A phenylalanine on a β-strand marked the binding site, with an arginine-bearing helix alongside it. The target was a RecA family profile 1 domain-containing protein from Hymenoptera, possibly a single domain of it, and the binder was a 63-residue minibinder. All structures here were predicted, and every verdict on binding was computed from them rather than measured.

Target sequence: MEEYSEISAKDLKKQEKFLSTGCSKINKIFGGGIPCQGITQIYGAAGTGKTQLALQLCLTVQLPLNAGGLAAGAIYISTEAAFPAKRLHELVQNLDVIQDYDNINGDIIFVEHIATIEDLESSLLHRVPILLNRQKIRLLIIDSIAAPYRVEEWNNESRNRSKSLRTVGQQLHKLCKNNGIFIVCINQVSAVLENKNKYCDIKEQPALGITWSSMITNSIYFYRKNSIRYASTFLSPYLPCRTIPFEINMSGVKGIE

Starting binder sequence: MIIIDVDKEAARKLIRKLRNNEELTEEDKEKIIYIFKQLGFTKEEVYAMSYEEIRKVLEEYAK

The binder's first four residues ran along the target strand from Ile109 to Glu112, which includes that phenylalanine, Phe110. The rest of the binder faced the target helix carrying Ser122, His126, Arg127, Ile130 and Arg134. Each variant was made from the running best and compared with it.

## G40K after helix 2

As for G40K, the binder ended up binding far worse in the prediction. Its Gly40 had hydrogen-bonded through the backbone to the target's Gln135, whereas the lysine variant could not be placed reliably on the target. Glycine permits backbone angles that other residues resist, so this loop may have needed that freedom.

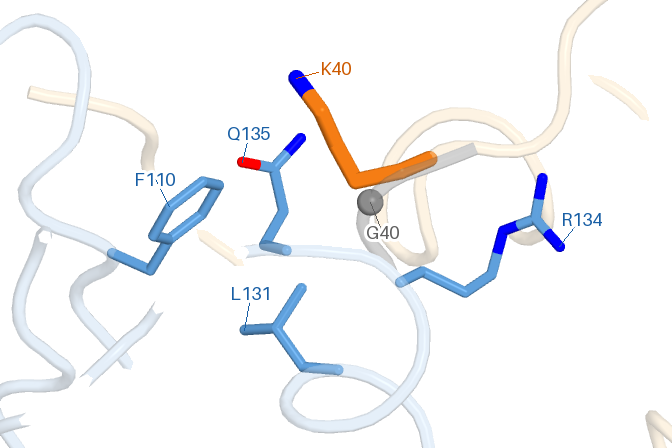
G40K near the target's Phe110, Leu131, Arg134 and Gln135, with the old residue in gray, the new one in orange and target residues in blue. Dashes in these pictures mark polar contacts in a single prediction; the discussion ignores those that don't recur across predictions.

## V6Q before helix 1

The model said that V6Q greatly weakened the interface. The binder's Val6 had rested against the target's Glu112 and Arg127, and with glutamine no trustworthy arrangement of the complex emerged. A flexible polar side chain was perhaps a poor substitute for a nonpolar one against the hydrocarbon stems of those residues.

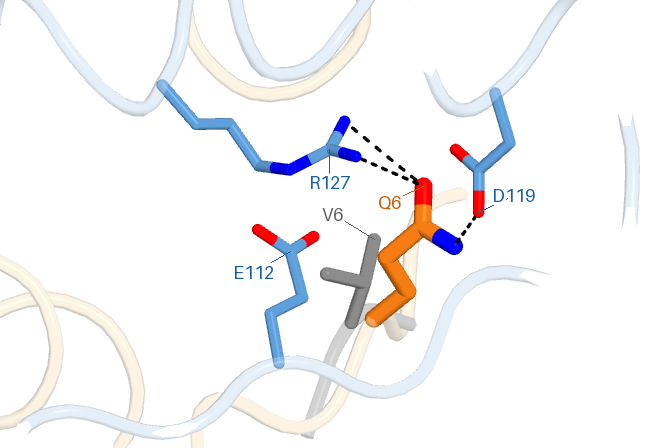
V6Q with the target's Glu112, Asp119 and Arg127.

## K8R and K37Y in helices 1 and 2

By the model's reckoning, the variant with K8R and K37Y was a stronger binder than the running best. Like the lysine before it, the binder's Arg8 hydrogen-bonded to the target's Ser122 and sat near the positive Arg127, but it added a salt bridge to Asp119, plausibly through its longer reach. The binder's Tyr37 grazed the target's Phe110, where Lys37 had made no lasting contact, while its Val6 left the target's Glu112. Neither edit could be credited alone, and both were carried forward.

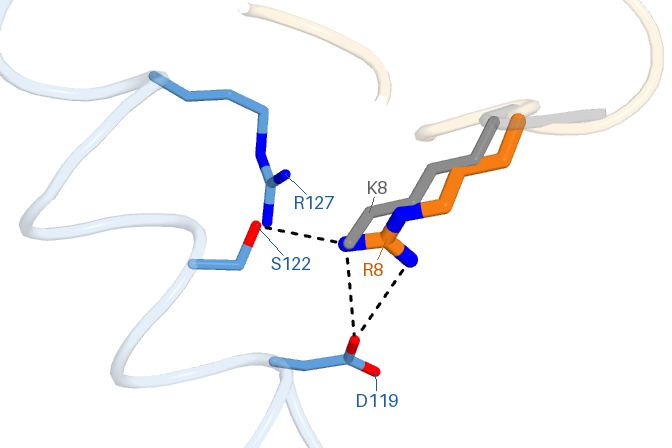
K8R with the target's Asp119, Ser122 and Arg127.

## K63Q at the C-terminus

Introducing K63Q left the predicted affinity about unchanged, and the edit was not kept. Glutamine lay against the target's His126 as lysine had, but lacked the backbone hydrogen bond to Ser122 seen in the running best. The binder's Glu60 and Tyr61 also lost packing against the target's Ile130 and Arg127, respectively, at no evident cost.

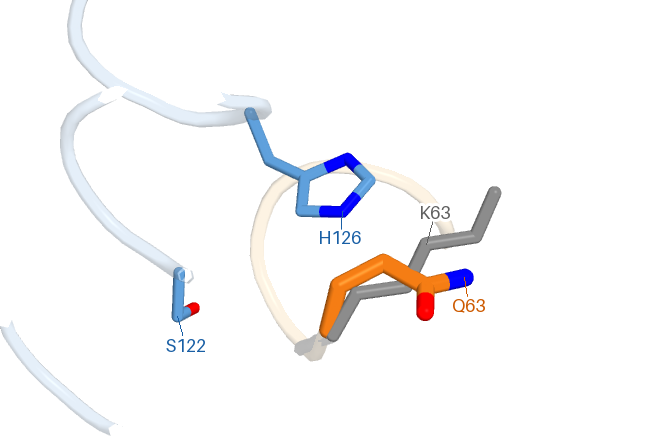
K63Q with the target's Ser122 and His126.

## F41Y before helix 3

With F41Y, the binder was predicted to bind about as well as before. Its Phe41 had touched the target's Ile130 and Arg134, while tyrosine touched only Arg134. Keeping an aromatic ring against the arginine apparently sufficed, but phenylalanine stayed.

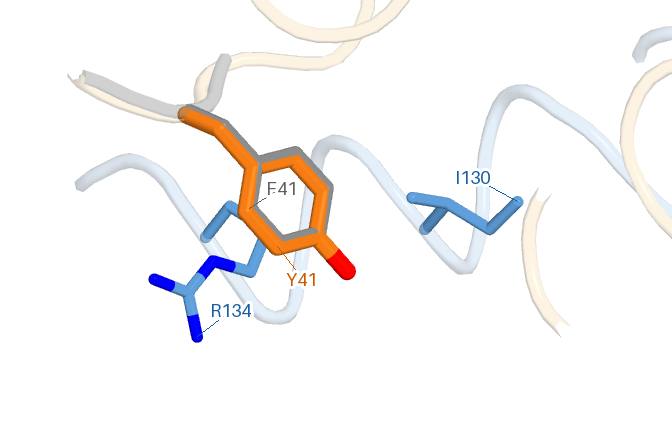
F41Y with the target's Ile130 and Arg134.

## I2M near the N-terminus

According to the model, I2M weakened the interface. Methionine kept the backbone hydrogen bonds from the binder's Ile2 to the target's Ile109 and Val111, and still leaned on Phe110, so the contacts did not explain the loss. Isoleucine, being β-branched, may have held the extended backbone more firmly.

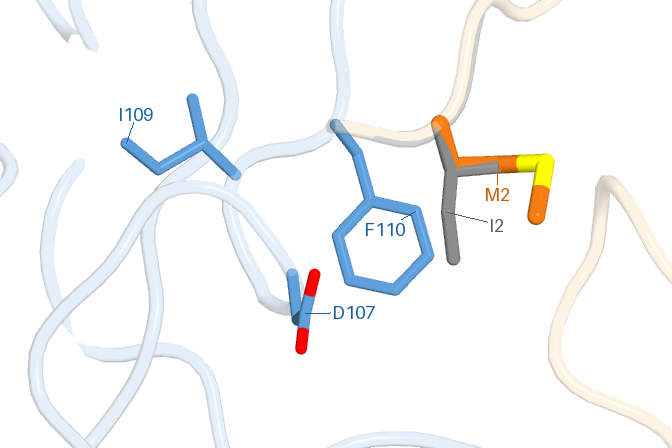
I2M with the target's Asp107, Ile109 and Phe110.

## M1F and I2F at the N-terminus

The variant with M1F and I2F was computed to be a far weaker binder than the running best. The binder's Phe1 retained methionine's contacts with the target's Phe83, Ala85 and Val111 and added packing on Gly106 and Ile109. Its Phe2 kept the strand pairing and the contact with the target's Phe110, and also reached Asp107.

However, the binder's Ile3 came off the target's Val111, and its Gly40 lost the bond to Gln135. The rings may have shifted the binder as they were accommodated, though neither could be blamed individually.

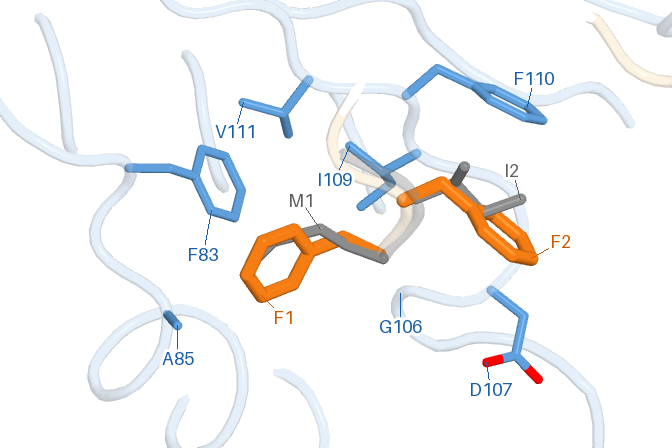
M1F and I2F with the target's Phe83, Ala85, Gly106, Asp107, Ile109, Phe110 and Val111.

## F41D before helix 3

Introducing F41D made little difference to the predicted affinity, and it was not retained. Aspartate exchanged the ring's packing on the target's Ile130 and Arg134 for a salt bridge with Arg134, while the binder's Glu45 lost its own bridge to that arginine. One acid thus seemed to replace the other.

The binder's Ile4 also left the target's Val111 for Leu131, and its Leu39 gained packing on Leu131 and a backbone hydrogen bond to Gln135. These gains may have offset the missing ring.

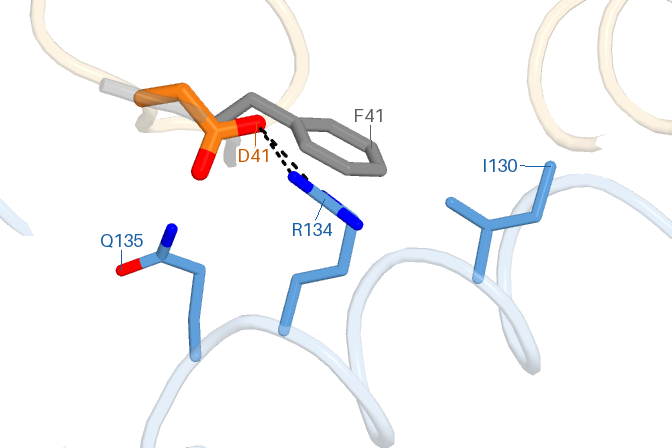
F41D with the target's Ile130, Arg134 and Gln135.

## F41A before helix 3

As for F41A, the modelled binder ended up binding worse. Alanine still touched the target's Arg134 but no longer reached Ile130. Tyrosine had given up the same contact harmlessly, so the likelier cause was that a methyl group offered the arginine neither a broad surface nor an opposite charge.

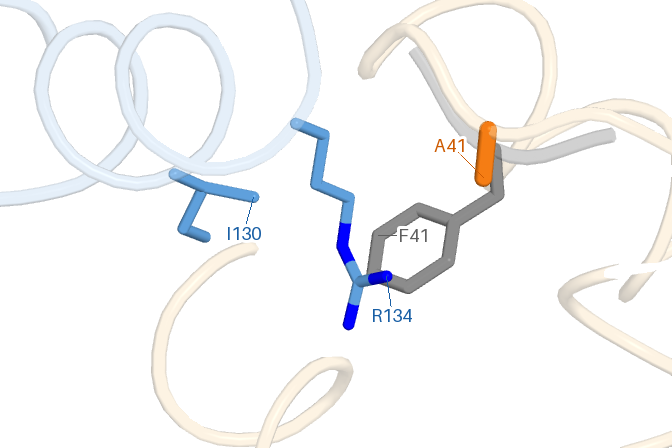
F41A with the target's Ile130 and Arg134.

## M1R and V6T before helix 1

The model indicated that M1R with V6T severely weakened the interface. The binder's Arg1 abandoned the nonpolar patch of the target's Phe83, Ala85 and Val111, lying on Phe110 instead and bonding through its backbone to Asp107 as well as Gly106. The binder's Thr6 stayed on the target's Arg127 and added a hydrogen bond to Glu112.

Backbone bonds from the binder's Ile2 and Lys63 to the target's Ile109 and Ser122, respectively, disappeared. A charged residue vacating the patch was a plausible cause of the decline, but the polar threonine could also have contributed.

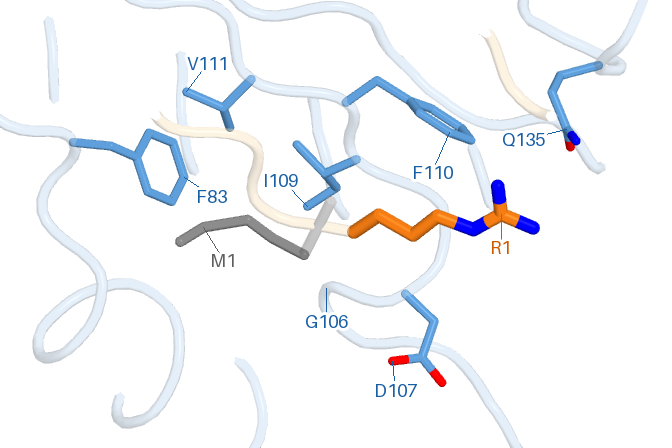
M1R with the target's Phe83, Gly106, Asp107, Ile109, Phe110, Val111 and Gln135.

## F41Y and E45Y around helix 3

By the model's reckoning, the variant with F41Y and E45Y was about as good a binder as the running best, which stayed in place. The binder's Tyr41 this time touched both Ile130 and Arg134 of the target. Its Tyr45 replaced glutamate's salt bridge to Arg134 with a hydrogen bond and packing, suggesting that a neutral polar ring could stand in for the acid.

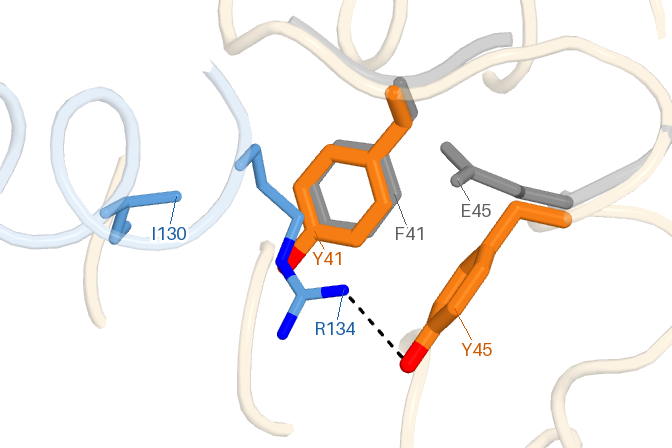
F41Y and E45Y with the target's Ile130 and Arg134.

## V6F and F41W in the loops

Introducing V6F and F41W left the computed affinity essentially unchanged, and neither was kept. The binder's Phe6 lay on the target's Arg127 as valine had, and its Trp41 preserved the contacts with Ile130 and Arg134, although its Ile4 lost packing on the target's Val111. The room for a ring at position 6 suggested that glutamine had suffered from polarity rather than size.

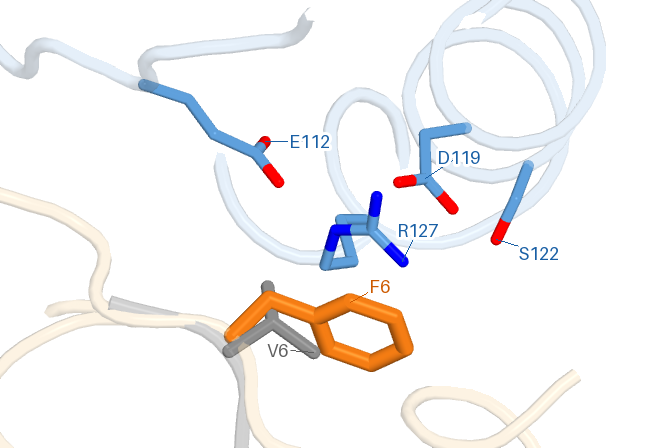
V6F with the target's Glu112, Asp119, Ser122 and Arg127.

## Y37R and E60D in helices 2 and 4

With Y37R and E60D, the binder ended up with poorer predicted binding. Its Arg37 lost tyrosine's light touch on the target's Phe110. Its Glu60 had hydrogen-bonded to the target's His126 and packed against His126 and Ile130, whereas the shorter aspartate only brushed them. The binder's Ile4 and Tyr61 also came off the target's Val111 and Arg127, respectively. Lost reach at position 60 was a reasonable explanation, though its effect was not isolated.

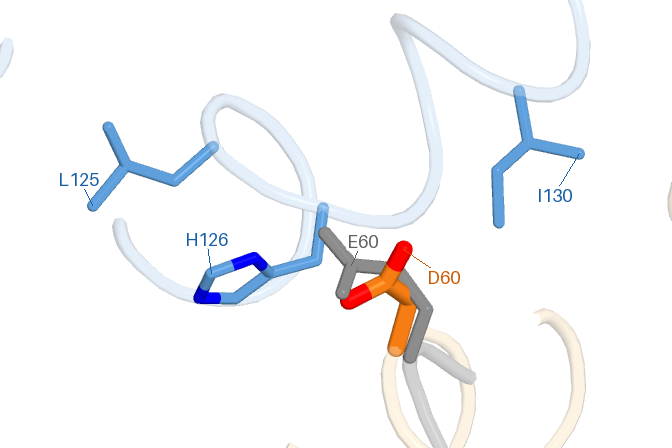
E60D with the target's Leu125, His126 and Ile130.

## M1Y and R8Y at the N-terminus and helix 1

The model said that M1Y with R8Y sharply weakened the interface. The binder's Tyr1 kept methionine's contacts and added the target's Ile109. Its Tyr8 hydrogen-bonded to the target's Asp119, Ser122 and Arg127, removing the clash of like charges but also the salt bridge. The binder's Ile4 left the target's Val111, and its Lys63 lost the backbone bond to Ser122. Either the missing charge pair or a bulky first residue might have been responsible.

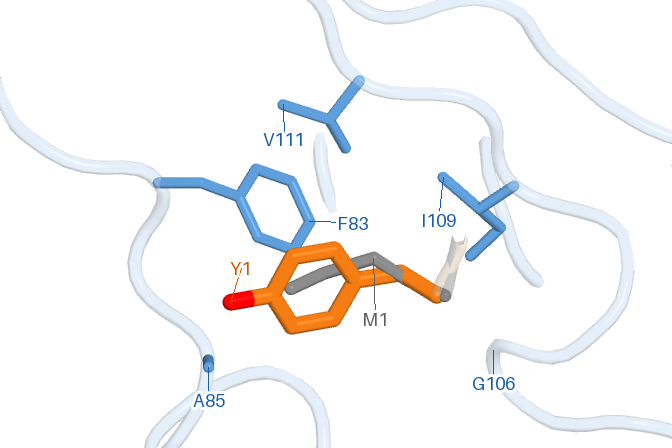
M1Y with the target's Phe83, Ala85, Gly106, Ile109 and Val111.

## E45R in helix 3

The E45R variant was predicted to be a much weaker binder than the running best. The salt bridge from the binder's Glu45 to the target's Arg134 gave way to positive charges side by side, and its Glu60 lost packing on the target's His126 and Ile130. Because neutral tyrosine had been tolerated here alongside F41Y, repulsion probably mattered more than the loss of the bridge itself.

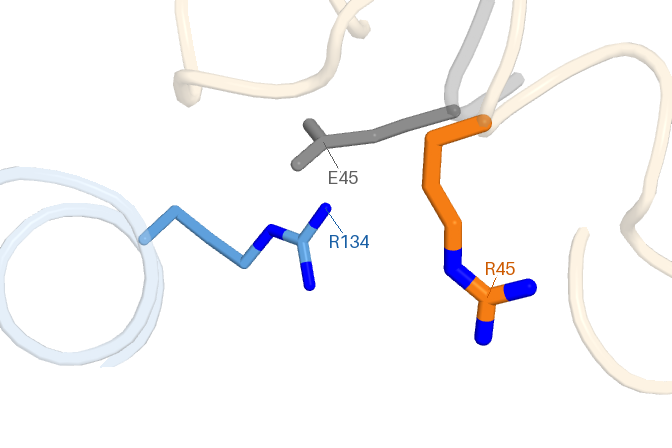
E45R with the target's Arg134.

## Q38T in helix 2

Introducing Q38T increased the predicted affinity, and the edit was carried forward. Threonine, like glutamine, made only glancing contact with the target's Phe110 and Leu131. The binder's Ile4 gained packing on Phe110, while its Arg8 and Lys63 lost their hydrogen bonds to the target's Ser122. The smaller side chain may have let Ile4 settle against the ring, an indirect effect at most.

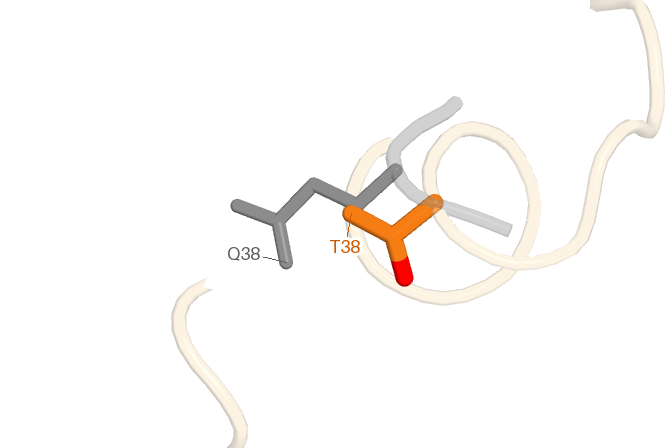
Q38T, with no target residue near enough to be drawn.

## E60R and K63Q near the C-terminus

As for E60R with K63Q, the binder ended up binding far worse in the model. Its Arg60 still lay against the target's His126 and Ile130, but hydrogen-bonded to the backbone of Leu125 instead of to His126. Its Gln63 stayed on the target's His126. The binder's Arg8 regained its bond to the target's Ser122, and its Ile4 lost the packing on Phe110. The pair alone could not show which edit was at fault.

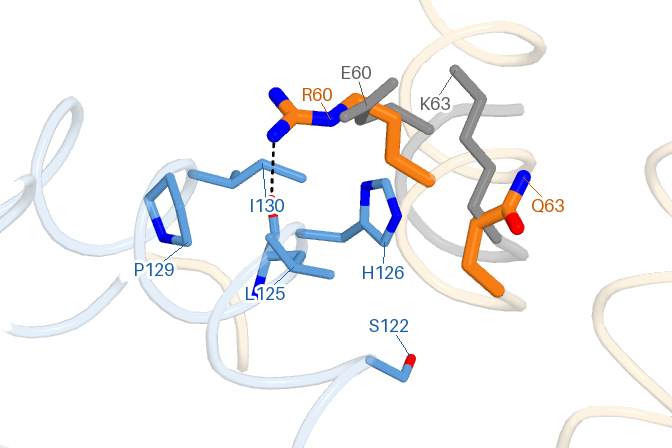
E60R and K63Q with the target's Ser122, Leu125, His126, Pro129 and Ile130.

## K63Q on the Thr38 background

The model said that K63Q alone now greatly weakened the interface. Glutamine still rested on the target's His126, and the binder's Arg8 regained its bond to Ser122, so the contacts offered no explanation. The edit had been neutral before Q38T, which suggested that its effect depended on the background. It also meant that E60R was not needed to account for the previous result.

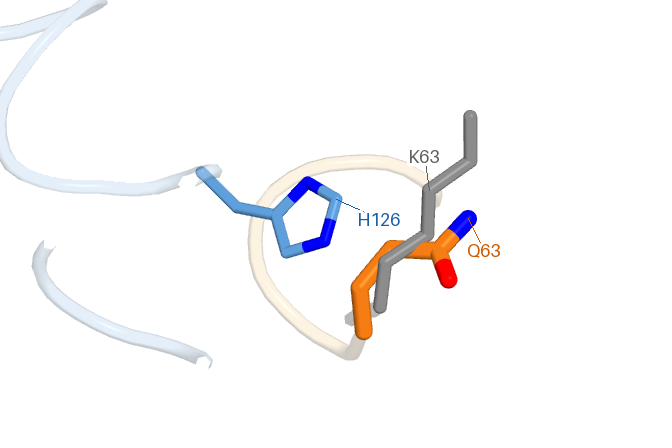
K63Q with the target's His126.

## The design and the site

The best design overall carried K8R, K37Y and Q38T. It was predicted to bind far better than the starting design, with a confidently modelled interface.

Final binder sequence: MIIIDVDREAARKLIRKLRNNEELTEEDKEKIIYIFYTLGFTKEEVYAMSYEEIRKVLEEYAK

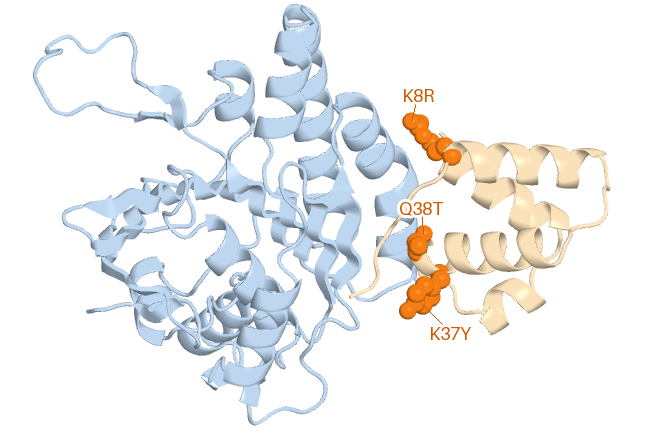
The whole final complex, with the target in pale blue, the binder in pale orange and the side chains that differ from the start as orange spheres.

The predictions favored an extended binder N-terminus paired with the target's Ile109 and Val111. The binder's Met1 covered the target's Phe83, Ala85, Leu88 and Val111, and its Ile2 and Ile4 lay against Phe110. Methionine at position 2 was disfavored, as was every variant with a ring or arginine at position 1, although those all carried a second edit.

Against the target helix, the predictions favored a nonpolar residue at binder position 6 rather than glutamine, and arginine at position 8, which finally formed salt bridges with the target's Glu118 and Asp119. Arg8 had arrived together with the binder's Tyr37, and the neighboring position 38 did better with threonine than glutamine. Glycine was preferred to lysine at position 40, beside the target's Gln135.

Around the target's Arg134, an aromatic ring or aspartate served at binder position 41, and glutamate or tyrosine at position 45, whereas alanine at 41 and arginine at 45 were the substitutions to avoid. At the target's His126, the predictions favored keeping the binder's Lys63 and, on less direct evidence, the full reach of its Glu60.